# Side-chain replacements in a nanobody against Tcur_2915

The starting design was a nanobody (VHH) modelled against the UPF0235 protein Tcur_2915. Its CDR2 and adjoining framework lay across the target's strands, while CDR3 reached between a strand and a helix.

Target sequence: MMAVRVAIRVGPGASRTKVGGAHGEALVVKVAARAVEGKATEAALRAVADALGVRRRDVRLISGATSREKLIEVDGDERALTEKINALRGS

Starting binder sequence: QLQLVESGGGLVQPGGSLRLSCEASGSTFSGYSMAWYRQAPGKQRELVAWIFTSGQAIYADSVKGRFTISRDNAKNTVYLQMNSLRPEDTAIYYCAAGRLKVLTGPPHWGKGTPVTVSS

The two are predicted to dock like this:
Amino acid sequence: MMAVRVAIRVGPGASRTKVGGAHGEALVVKVAARAVEGKATEAALRAVADALGVRRRDVRLISGATSREKLIEVDGDERALTEKINALRGS
Amino acid sequence: QLQLVESGGGLVQPGGSLRLSCEASGSTFSGYSMAWYRQAPGKQRELVAWIFTSGQAIYADSVKGRFTISRDNAKNTVYLQMNSLRPEDTAIYYCAAGRLKVLTGPPHWGKGTPVTVSS
């Protein structure tokens, strides 16, 4: 099983969830939920899984549980995931 | 493909410091992001720190404020300065390289450099 790691920056308060754009080195994830701690993280990980076309179980939080800046790991084909992540960063 | 050799590990008391080095050879070093992982006995290998080609760095929550990753592109070397060491930092430390704003695991891990933090 191959995996990639990517930094994300989670932004609260959006009217709908969106994955795309860059903030420094991080992929931007905007979550729509009125998230309390922990629930915002889950919403963000689910949003990333959906955007990358992988299952939620294929996405894991590595660091940043209480931070907007998070490091995540995604299982899957490295080339395909890298291409999708970079495309999302540019959107 | 980079070839990576870790060094600088040793035995240190709690509260002490070590500086690990990872020397690279092969392809153009400056085009890679670089990372340190660690693996304690009986545990899964975990990412400790990741430095991008820009110099921006990301850290595992357990080491923030205590560890600093840095790079010297002229020497093809990445460093991990470890301060305020704790017994739970005991592990074999490995370096790895990545590209394109993601970090992939290497196809094979090196020998690593062991760090023991003990009274």
């Amino acid at each position: 099983m191959m995996a990639v790691r990517v930094a994300i920056r989670v932004g609260p308060g959006a009217s709908r969830t969106k994955v795309g754009g860059a903030h420094g080195e991080a992929l931007v994830v905007k979550v729509a939920a009125r998230a309390v701690e922990g629930k915002a993280t889950e919403a963000a990980l689910r949003a990333v899984a959906d955007a990358l076309g992988v299952r939620r179980r294929d996405v894991r939080l590595i660091s940043g549980a209480t931070s907007r800046e998070k490091l995540i790991e995604v299982d899957g084909d490295e080339r395909a995931l890298t291409e999708k992540i970079n495309a999302l960063r540019g959107s | 493909q980079l070839q990576l050799v870790e060094s600088g590990g040793g035995l240190v008391q709690p509260g002490g410091s070590l500086r690990l080095s990872c020397e690279a050879s092969g392809s153009t070093f400056s085009g890679y992001s670089m990372a340190w992982y660690r693996q304690a006995p009986g545990k899964q290998r975990e990412l400790v720190a990741w430095i991008f080609t820009s110099g921006q760095a990301i850290y595992a929550d357990s080491v923030k404020g205590r560890f600093t990753i840095s790079r010297d592109n002229a020497k093809n070397t990445v460093y991990l300065q470890m301060n305020s060491l704790r017994p739970e930092d005991t592990a074999i430390y490995y370096c790895a390289a990545g590209r394109l704003k993601v970090l992939t695991g290497p196809p094979h891990w090196g020998k690593g450099t062991p760090v023991t933090v003990s009274s």

All structures and binding outcomes here were computed, not measured. Residues are numbered sequentially along each chain, without an antibody numbering scheme.

The binder's Tyr37, Leu47, Trp50 and Leu103 surrounded target Arg5, and its Phe52, Ser54, Gln56 and Lys101 gathered around target Glu25, in a loop. Binder Val102 rested against target Val4, Thr82 and Ile85. Each variant was made from, and compared with, the best design so far.

## G105S and P107G

In the binder's CDR3, Gly105 only grazed target Ala3, Arg5 and Glu78, and Pro107 had no lasting contact. The variant's predicted grip on the target was looser than before. It could not be placed reliably, so its contacts were unknown. Exchanging a rigid proline for glycine may have made the loop too mobile.

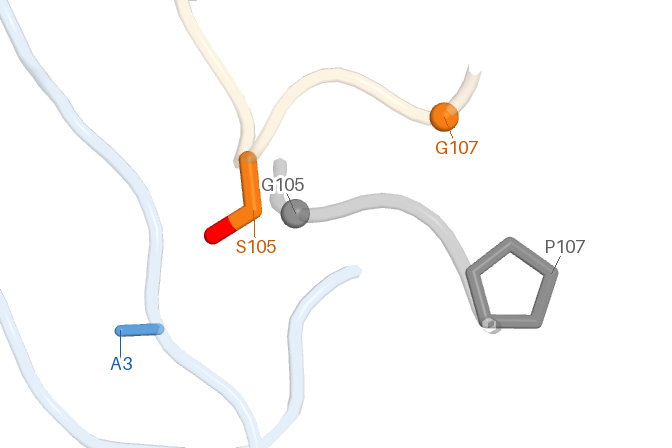
G105S and P107G near target Ala3, with old side chains in gray, new ones in orange and target residues in blue. Here and below, any dashes link polar atoms that lie close in one sampled model; the text goes by what most predictions agree on, which may be fewer bonds.

## F52G and Y59L

In CDR2, Phe52 lay against target Glu25, and the backbone of Tyr59 hydrogen-bonded to target Ser63. Checked in silico, the pair looked like a downgrade. No dependable binding position emerged. Glycine removed an entire aromatic ring, which may have left a gap beside the target's loop.

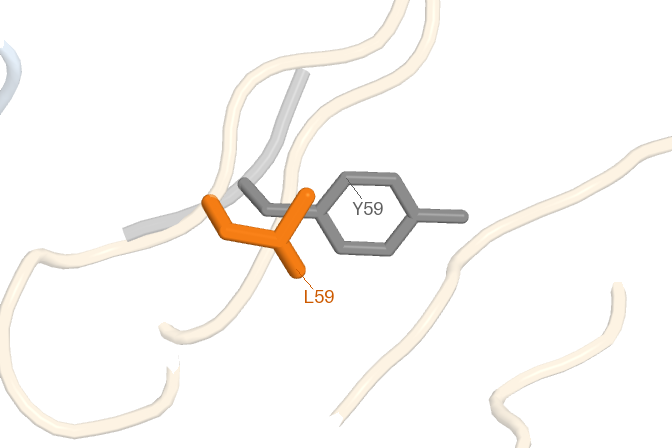
The binder's Y59L replacement, with no target residue near enough to draw.

## K101Q and L103S

Binder Lys101 formed a salt bridge with target Glu25 but also lay against the like-charged target Arg89. Binder Leu103 touched target Arg5 and paired with its backbone. With these replacements, the modelled complex seemed more loosely bound, and its geometry was uncertain. Any relief from repulsion may have been outweighed by losing the salt bridge or leucine's nonpolar surface.

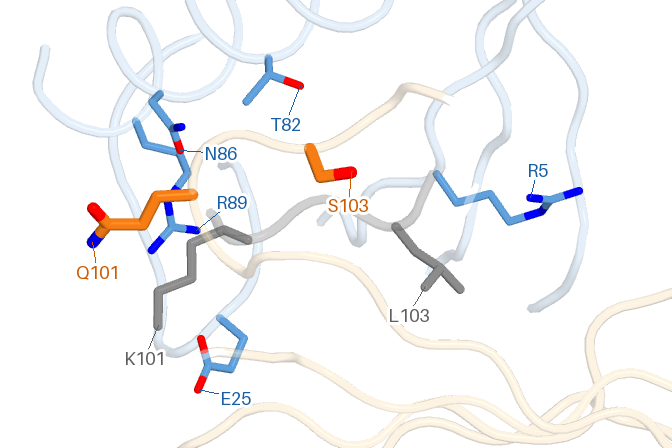
K101Q and L103S laid onto the earlier pose, with target Arg5, Glu25, Thr82, Asn86 and Arg89.

## W50V and I58L

In CDR2, Trp50 covered target Arg5, Val6 and Leu71, while Ile58 touched target Ala7. The model indicated impaired binding and gave no trustworthy arrangement. Valine is probably too small to span the strand surface covered by an indole ring, although its effect was not isolated.

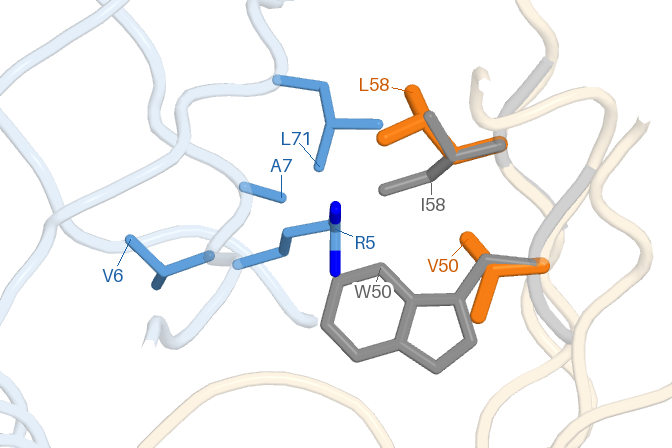
W50V and I58L laid onto the earlier pose, with target Arg5, Val6, Ala7 and Leu71.

## L100A and K101V

Binder Leu100 leaned on target Thr82 and made a backbone hydrogen bond to target Asn86, both in the helix. Its neighbour Lys101 was paired with target Glu25. Predicted binding deteriorated after these replacements. The new contacts could not be determined, but valine cannot form a salt bridge, and its branching may have strained the loop.

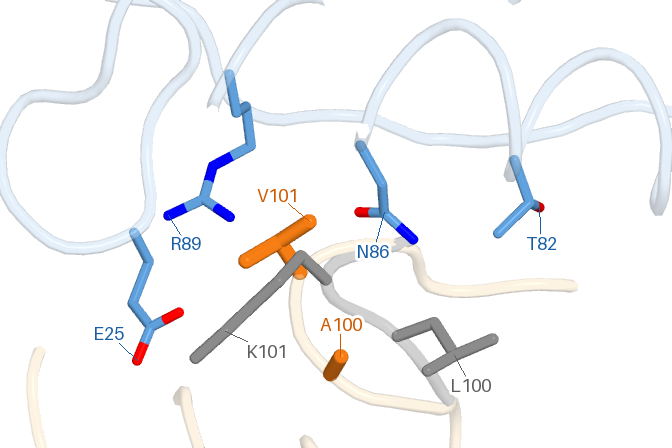
L100A and K101V with target Glu25, Thr82, Asn86 and Arg89.

## S54Y and L103V

Binder Ser54 hydrogen-bonded to target Glu25, and binder Leu103 lay along target Arg5. This variant's computed hold was weaker, with no well-defined placement. Tyrosine may have been too long to reproduce serine's bond, or valine too short to cover the arginine.

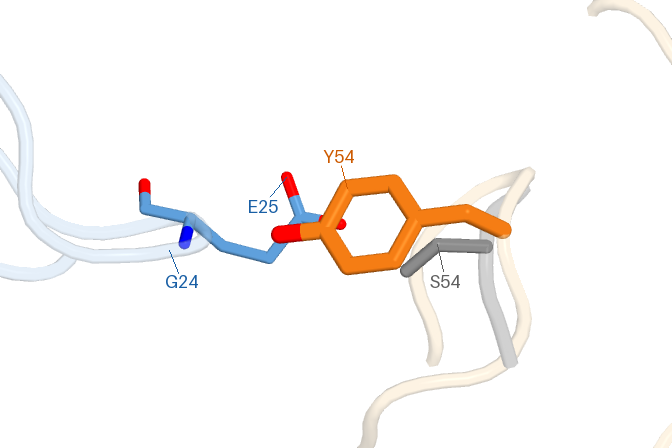
S54Y laid onto the earlier pose, with target Gly24 and Glu25.

## L100G and G105S

Still in the starting design, binder Leu100 contacted target Thr82 and Asn86, while binder Gly105 skimmed target Ala3, Arg5 and Glu78. In silico, this pair looked like a large upgrade, and the variant became the best design so far.

Gly100 kept no steady contact, whereas the backbone of Ser105 now hydrogen-bonded to target Glu78. Glycine permits backbone angles that other residues disfavour, so it may have let CDR3 settle more comfortably. G105S had fared worse alongside P107G, which suggests that the accompanying replacement mattered; neither change could be credited alone.

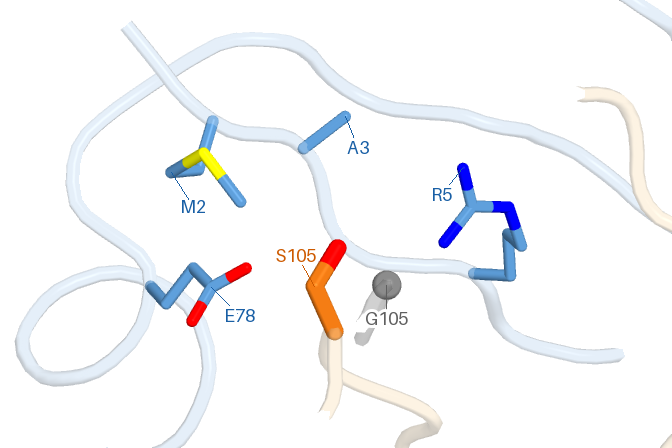
G105S with target Met2, Ala3, Arg5 and Glu78.

## L103W and T104N

With L100G and G105S carried forward, binder Leu103 still lay along target Arg5, and binder Thr104 touched target Glu78. After both were replaced, the predicted complex seemed far more loosely bound and had no reliable geometry. Tryptophan may have crowded the already enclosed arginine and disturbed the backbone pairing.

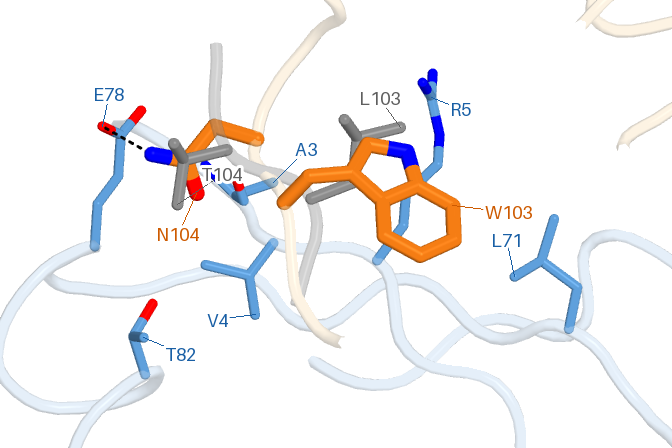
L103W and T104N with target Ala3, Val4, Arg5, Leu71, Glu78 and Thr82.

## Q56R and I58L

In CDR2, Gln56 touched target Glu25, and Ile58 by now contacted target Ala7 and Leu71. The model indicated improved binding, and both replacements were carried into the new best design so far.

Arg56 formed salt bridges with target Glu25 and Glu69, while Leu58 kept the contact with target Leu71. Elsewhere, binder Ser105 gained a side-chain hydrogen bond to target Glu78, and binder Lys101 lost its salt bridge to target Glu25. A long, positive side chain between acidic residues is a plausible source of the gain, though I58L may have contributed.

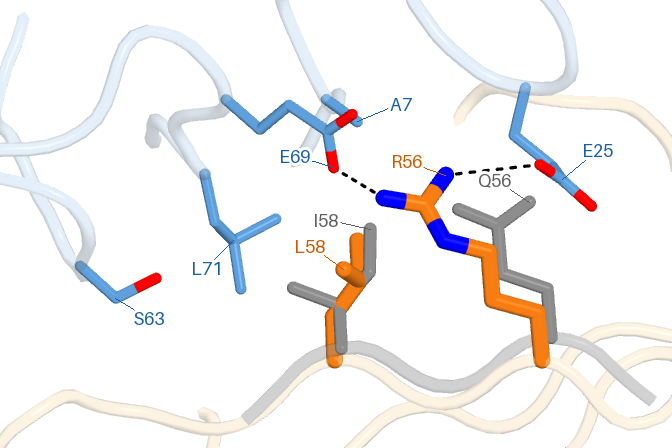
Q56R and I58L with target Ala7, Glu25, Ser63, Glu69 and Leu71.

## L103Y and S105D

Binder Leu103 lay against target Arg5, and binder Ser105 bonded to target Glu78 through backbone and side chain. Predicted binding deteriorated sharply, leaving no credible pose. Aspartate would be expected to repel that glutamate, and tyrosine may have been too bulky beside the arginine.

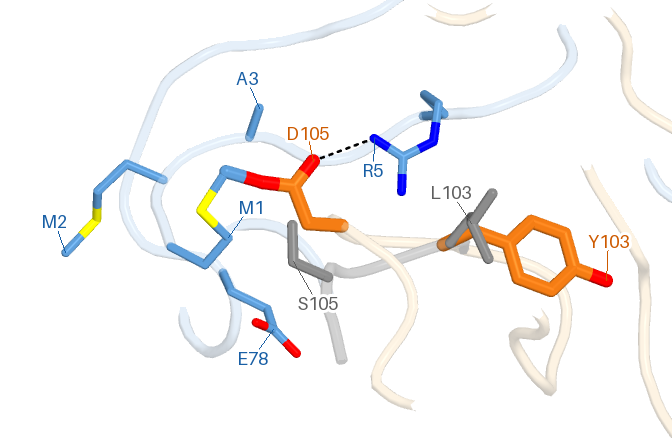
L103Y and S105D with target Met1, Met2, Ala3, Arg5 and Glu78.

## W50Y and L103G

The binder's Trp50 and Leu103 both flanked target Arg5, with Trp50 also reaching target Val6 and Leu71. The variant's modelled grip was much looser, and its position was unresolved. A smaller ring and a missing side chain probably removed much of the cover around the arginine.

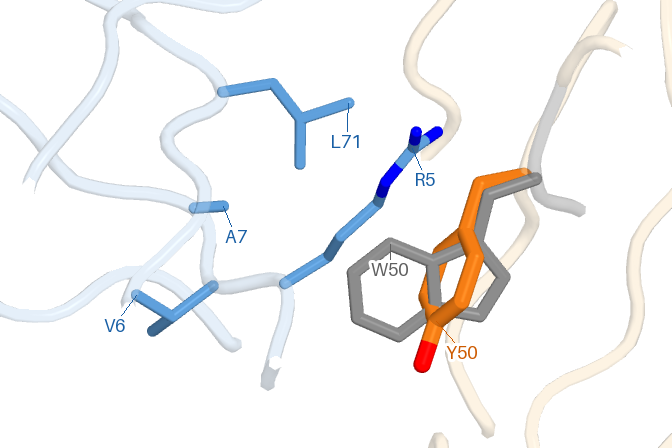
W50Y with target Arg5, Val6, Ala7 and Leu71.

## Y59Q and L103D

The binder's Tyr59 and Leu103 made backbone hydrogen bonds to target Ser63 and Arg5, respectively. By computation, replacing them looked like a major downgrade. No contacts could be assigned with confidence. Although aspartate complements arginine's charge, it lacks leucine's nonpolar surface, which may matter more here.

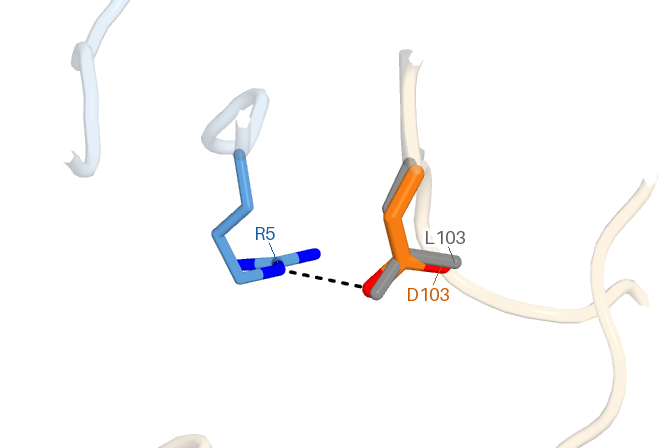
L103D with target Arg5.

## V102E and S105W

Binder Val102 sat among target Val4, Thr82 and Ile85, and binder Ser105 bonded to target Glu78. With these replacements, the computed complex seemed far less tightly bound and adopted no convincing arrangement. Burying a charge in a mostly nonpolar patch was probably costly, and tryptophan was unlikely to mimic serine's small hydroxyl.

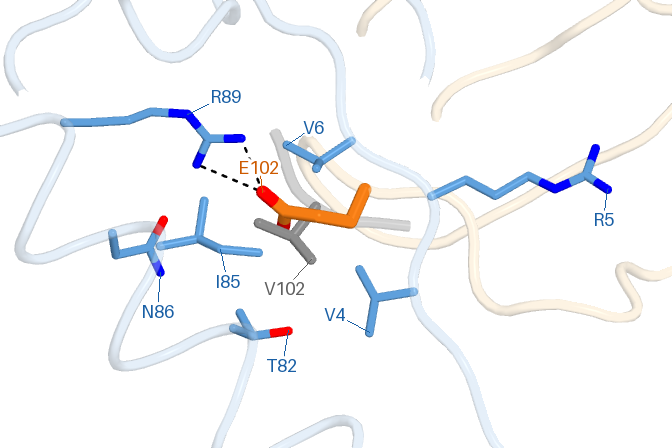
V102E with target Val4, Arg5, Val6, Thr82, Ile85, Asn86 and Arg89.

## K101G and V102I

Binder Lys101 rested against target Glu25 and Arg89, and binder Val102 against target Val4, Thr82 and Ile85. The model indicated severely impaired binding.

Ile102 kept valine's partners, Gly101 gained a backbone pairing with target Ala7, and binder Thr104 reached target Val4. However, the side chain of binder Leu103 lost contact with target Arg5. The loop may have shifted unfavourably, since the new contacts brought no net benefit.

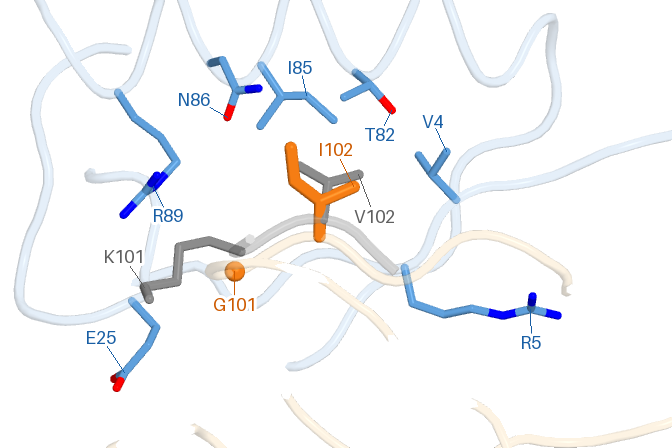
K101G and V102I with target Val4, Arg5, Glu25, Thr82, Ile85, Asn86 and Arg89.

## L103E and S105Y

Binder Leu103 covered target Arg5, while binder Ser105 held target Glu78. Predicted binding deteriorated greatly after their replacement.

Glu103 retained only the backbone pairing, forming no salt bridge. Tyr105 left the glutamate, paired with the backbone of target Ala3 and leaned on target Arg5. The binder's Tyr37 and Leu47 lost their packing against that arginine, and Leu47 also parted from target Leu71. The altered loop seems to have displaced the framework.

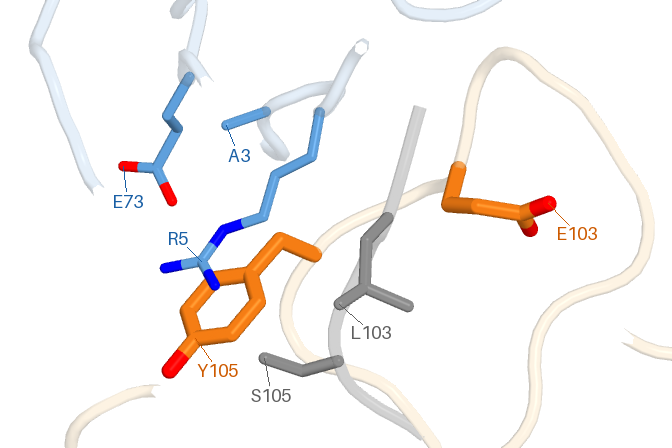
L103E and S105Y with target Ala3, Arg5 and Glu73, the old binder laid onto the new pose.

## W50E and S54R

Binder Trp50 spanned target Arg5, Val6 and Leu71, and binder Ser54 bonded to target Glu25. The variant's predicted hold was far weaker, with no dependable placement. Each new charge was opposite to a nearby target charge, but this probably could not offset losing the broad aromatic surface.

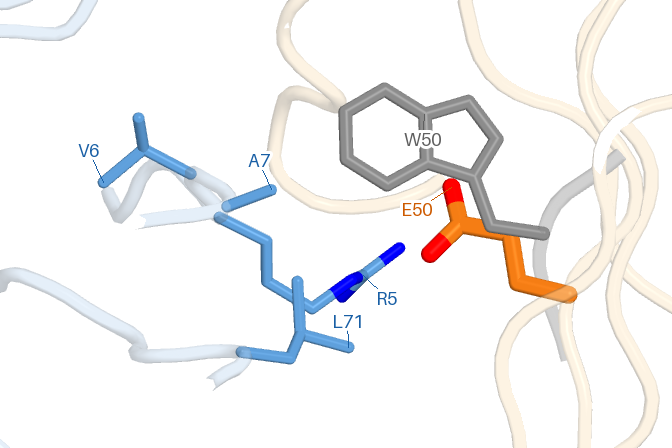
W50E with target Arg5, Val6, Ala7 and Leu71.

## G98M and P107L

Neither Gly98 nor Pro107, near the ends of CDR3, touched the target consistently. Checked in silico, the variant looked like a large downgrade.

The new residues made no steady contacts either, yet binder Tyr37 lost its hydrogen bond and packing with target Arg5, and binder Leu47 lost target Leu71. The effect was presumably indirect, through the shape of the loop.

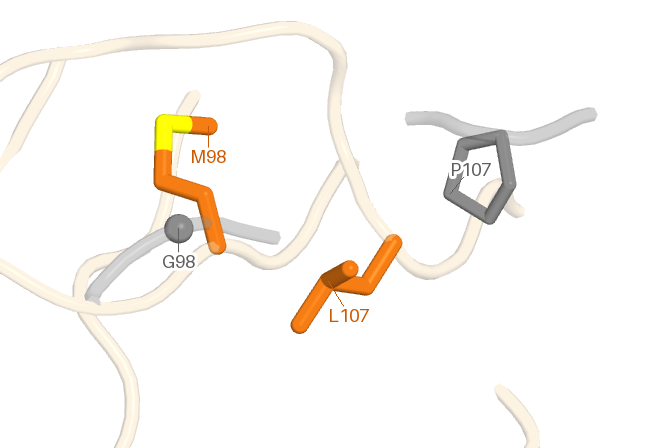
The binder's G98M and P107L replacements, with no target residue near enough to draw.

## K101P and P107L

Binder Lys101 touched target Glu25 and Arg89, while binder Pro107 had no regular partner. With these replacements, the modelled complex seemed much more loosely bound.

Pro101 kept lysine's partners and Leu107 gained none, but packing was lost between binder Tyr37 and target Arg5 and between binder Leu47 and target Leu71. Both P107L variants shared these losses, hinting that Pro107 helps position the binder, though it was never replaced alone.

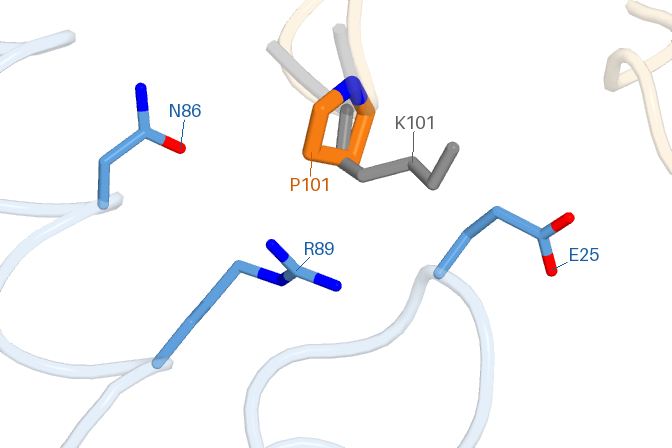
K101P with target Glu25, Asn86 and Arg89.

## R56H and S105F

Binder Arg56 bridged target Glu25 and Glu69, and binder Ser105 bonded to target Glu78. The model indicated greatly impaired binding and left the pose in doubt. Histidine is shorter than arginine and mostly neutral, and phenylalanine has no hydroxyl, so both probably suited these acidic sites poorly.

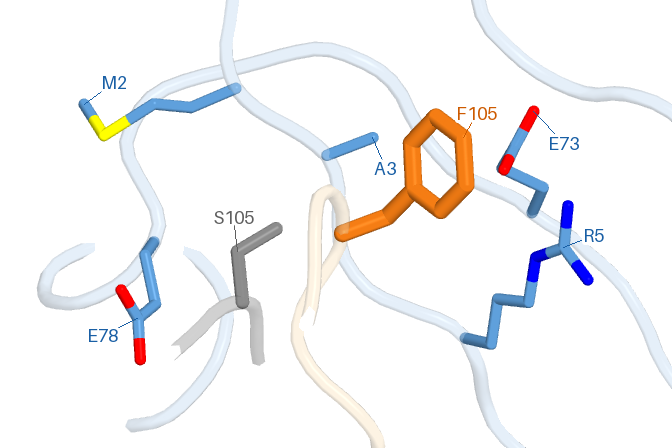
S105F with target Met2, Ala3, Arg5, Glu73 and Glu78.

## The final design and what the target favours

The best design overall carried Q56R, I58L, L100G and G105S. It was predicted to bind far better than the start, with a confidently modelled interface.

Final binder sequence: QLQLVESGGGLVQPGGSLRLSCEASGSTFSGYSMAWYRQAPGKQRELVAWIFTSGRALYADSVKGRFTISRDNAKNTVYLQMNSLRPEDTAIYYCAAGRGKVLTSPPHWGKGTPVTVSS

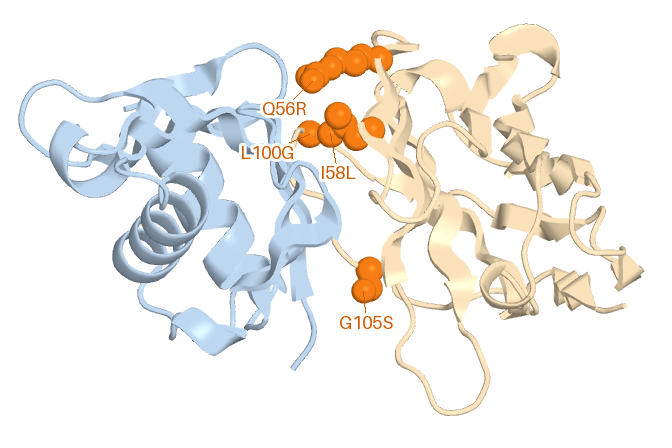
The final complex, with the target in pale blue, the binder in pale orange and side chains that differ from the start as orange spheres.

Because replacements came in pairs, preferences at single positions are inferences. The predictions favour enclosing target Arg5 with the aromatic and aliphatic side chains of binder Tyr37, Leu47, Trp50 and Leu103, the last also pairing with its backbone. They favour nonpolar residues at binder position 102, between the target's strand and helix, and at position 58, against target Leu71. The binder's Tyr59 and Asp61 add hydrogen bonds along target Ile62 to Gly64.

At the acidic sites, the predictions favour a long positive side chain at binder position 56 for target Glu25 and Glu69, and small hydroxyls at binder positions 54 and 105 for target Glu25 and Glu78. CDR3 fared best with Gly98, Gly100, Lys101 and Pro107, which may help set its shape. The predictions argue against shrinking binder Trp50, trading nonpolar packing for acidic groups, placing bulk or negative charge at binder position 105, and assuming that a loop residue without target contacts is free to change.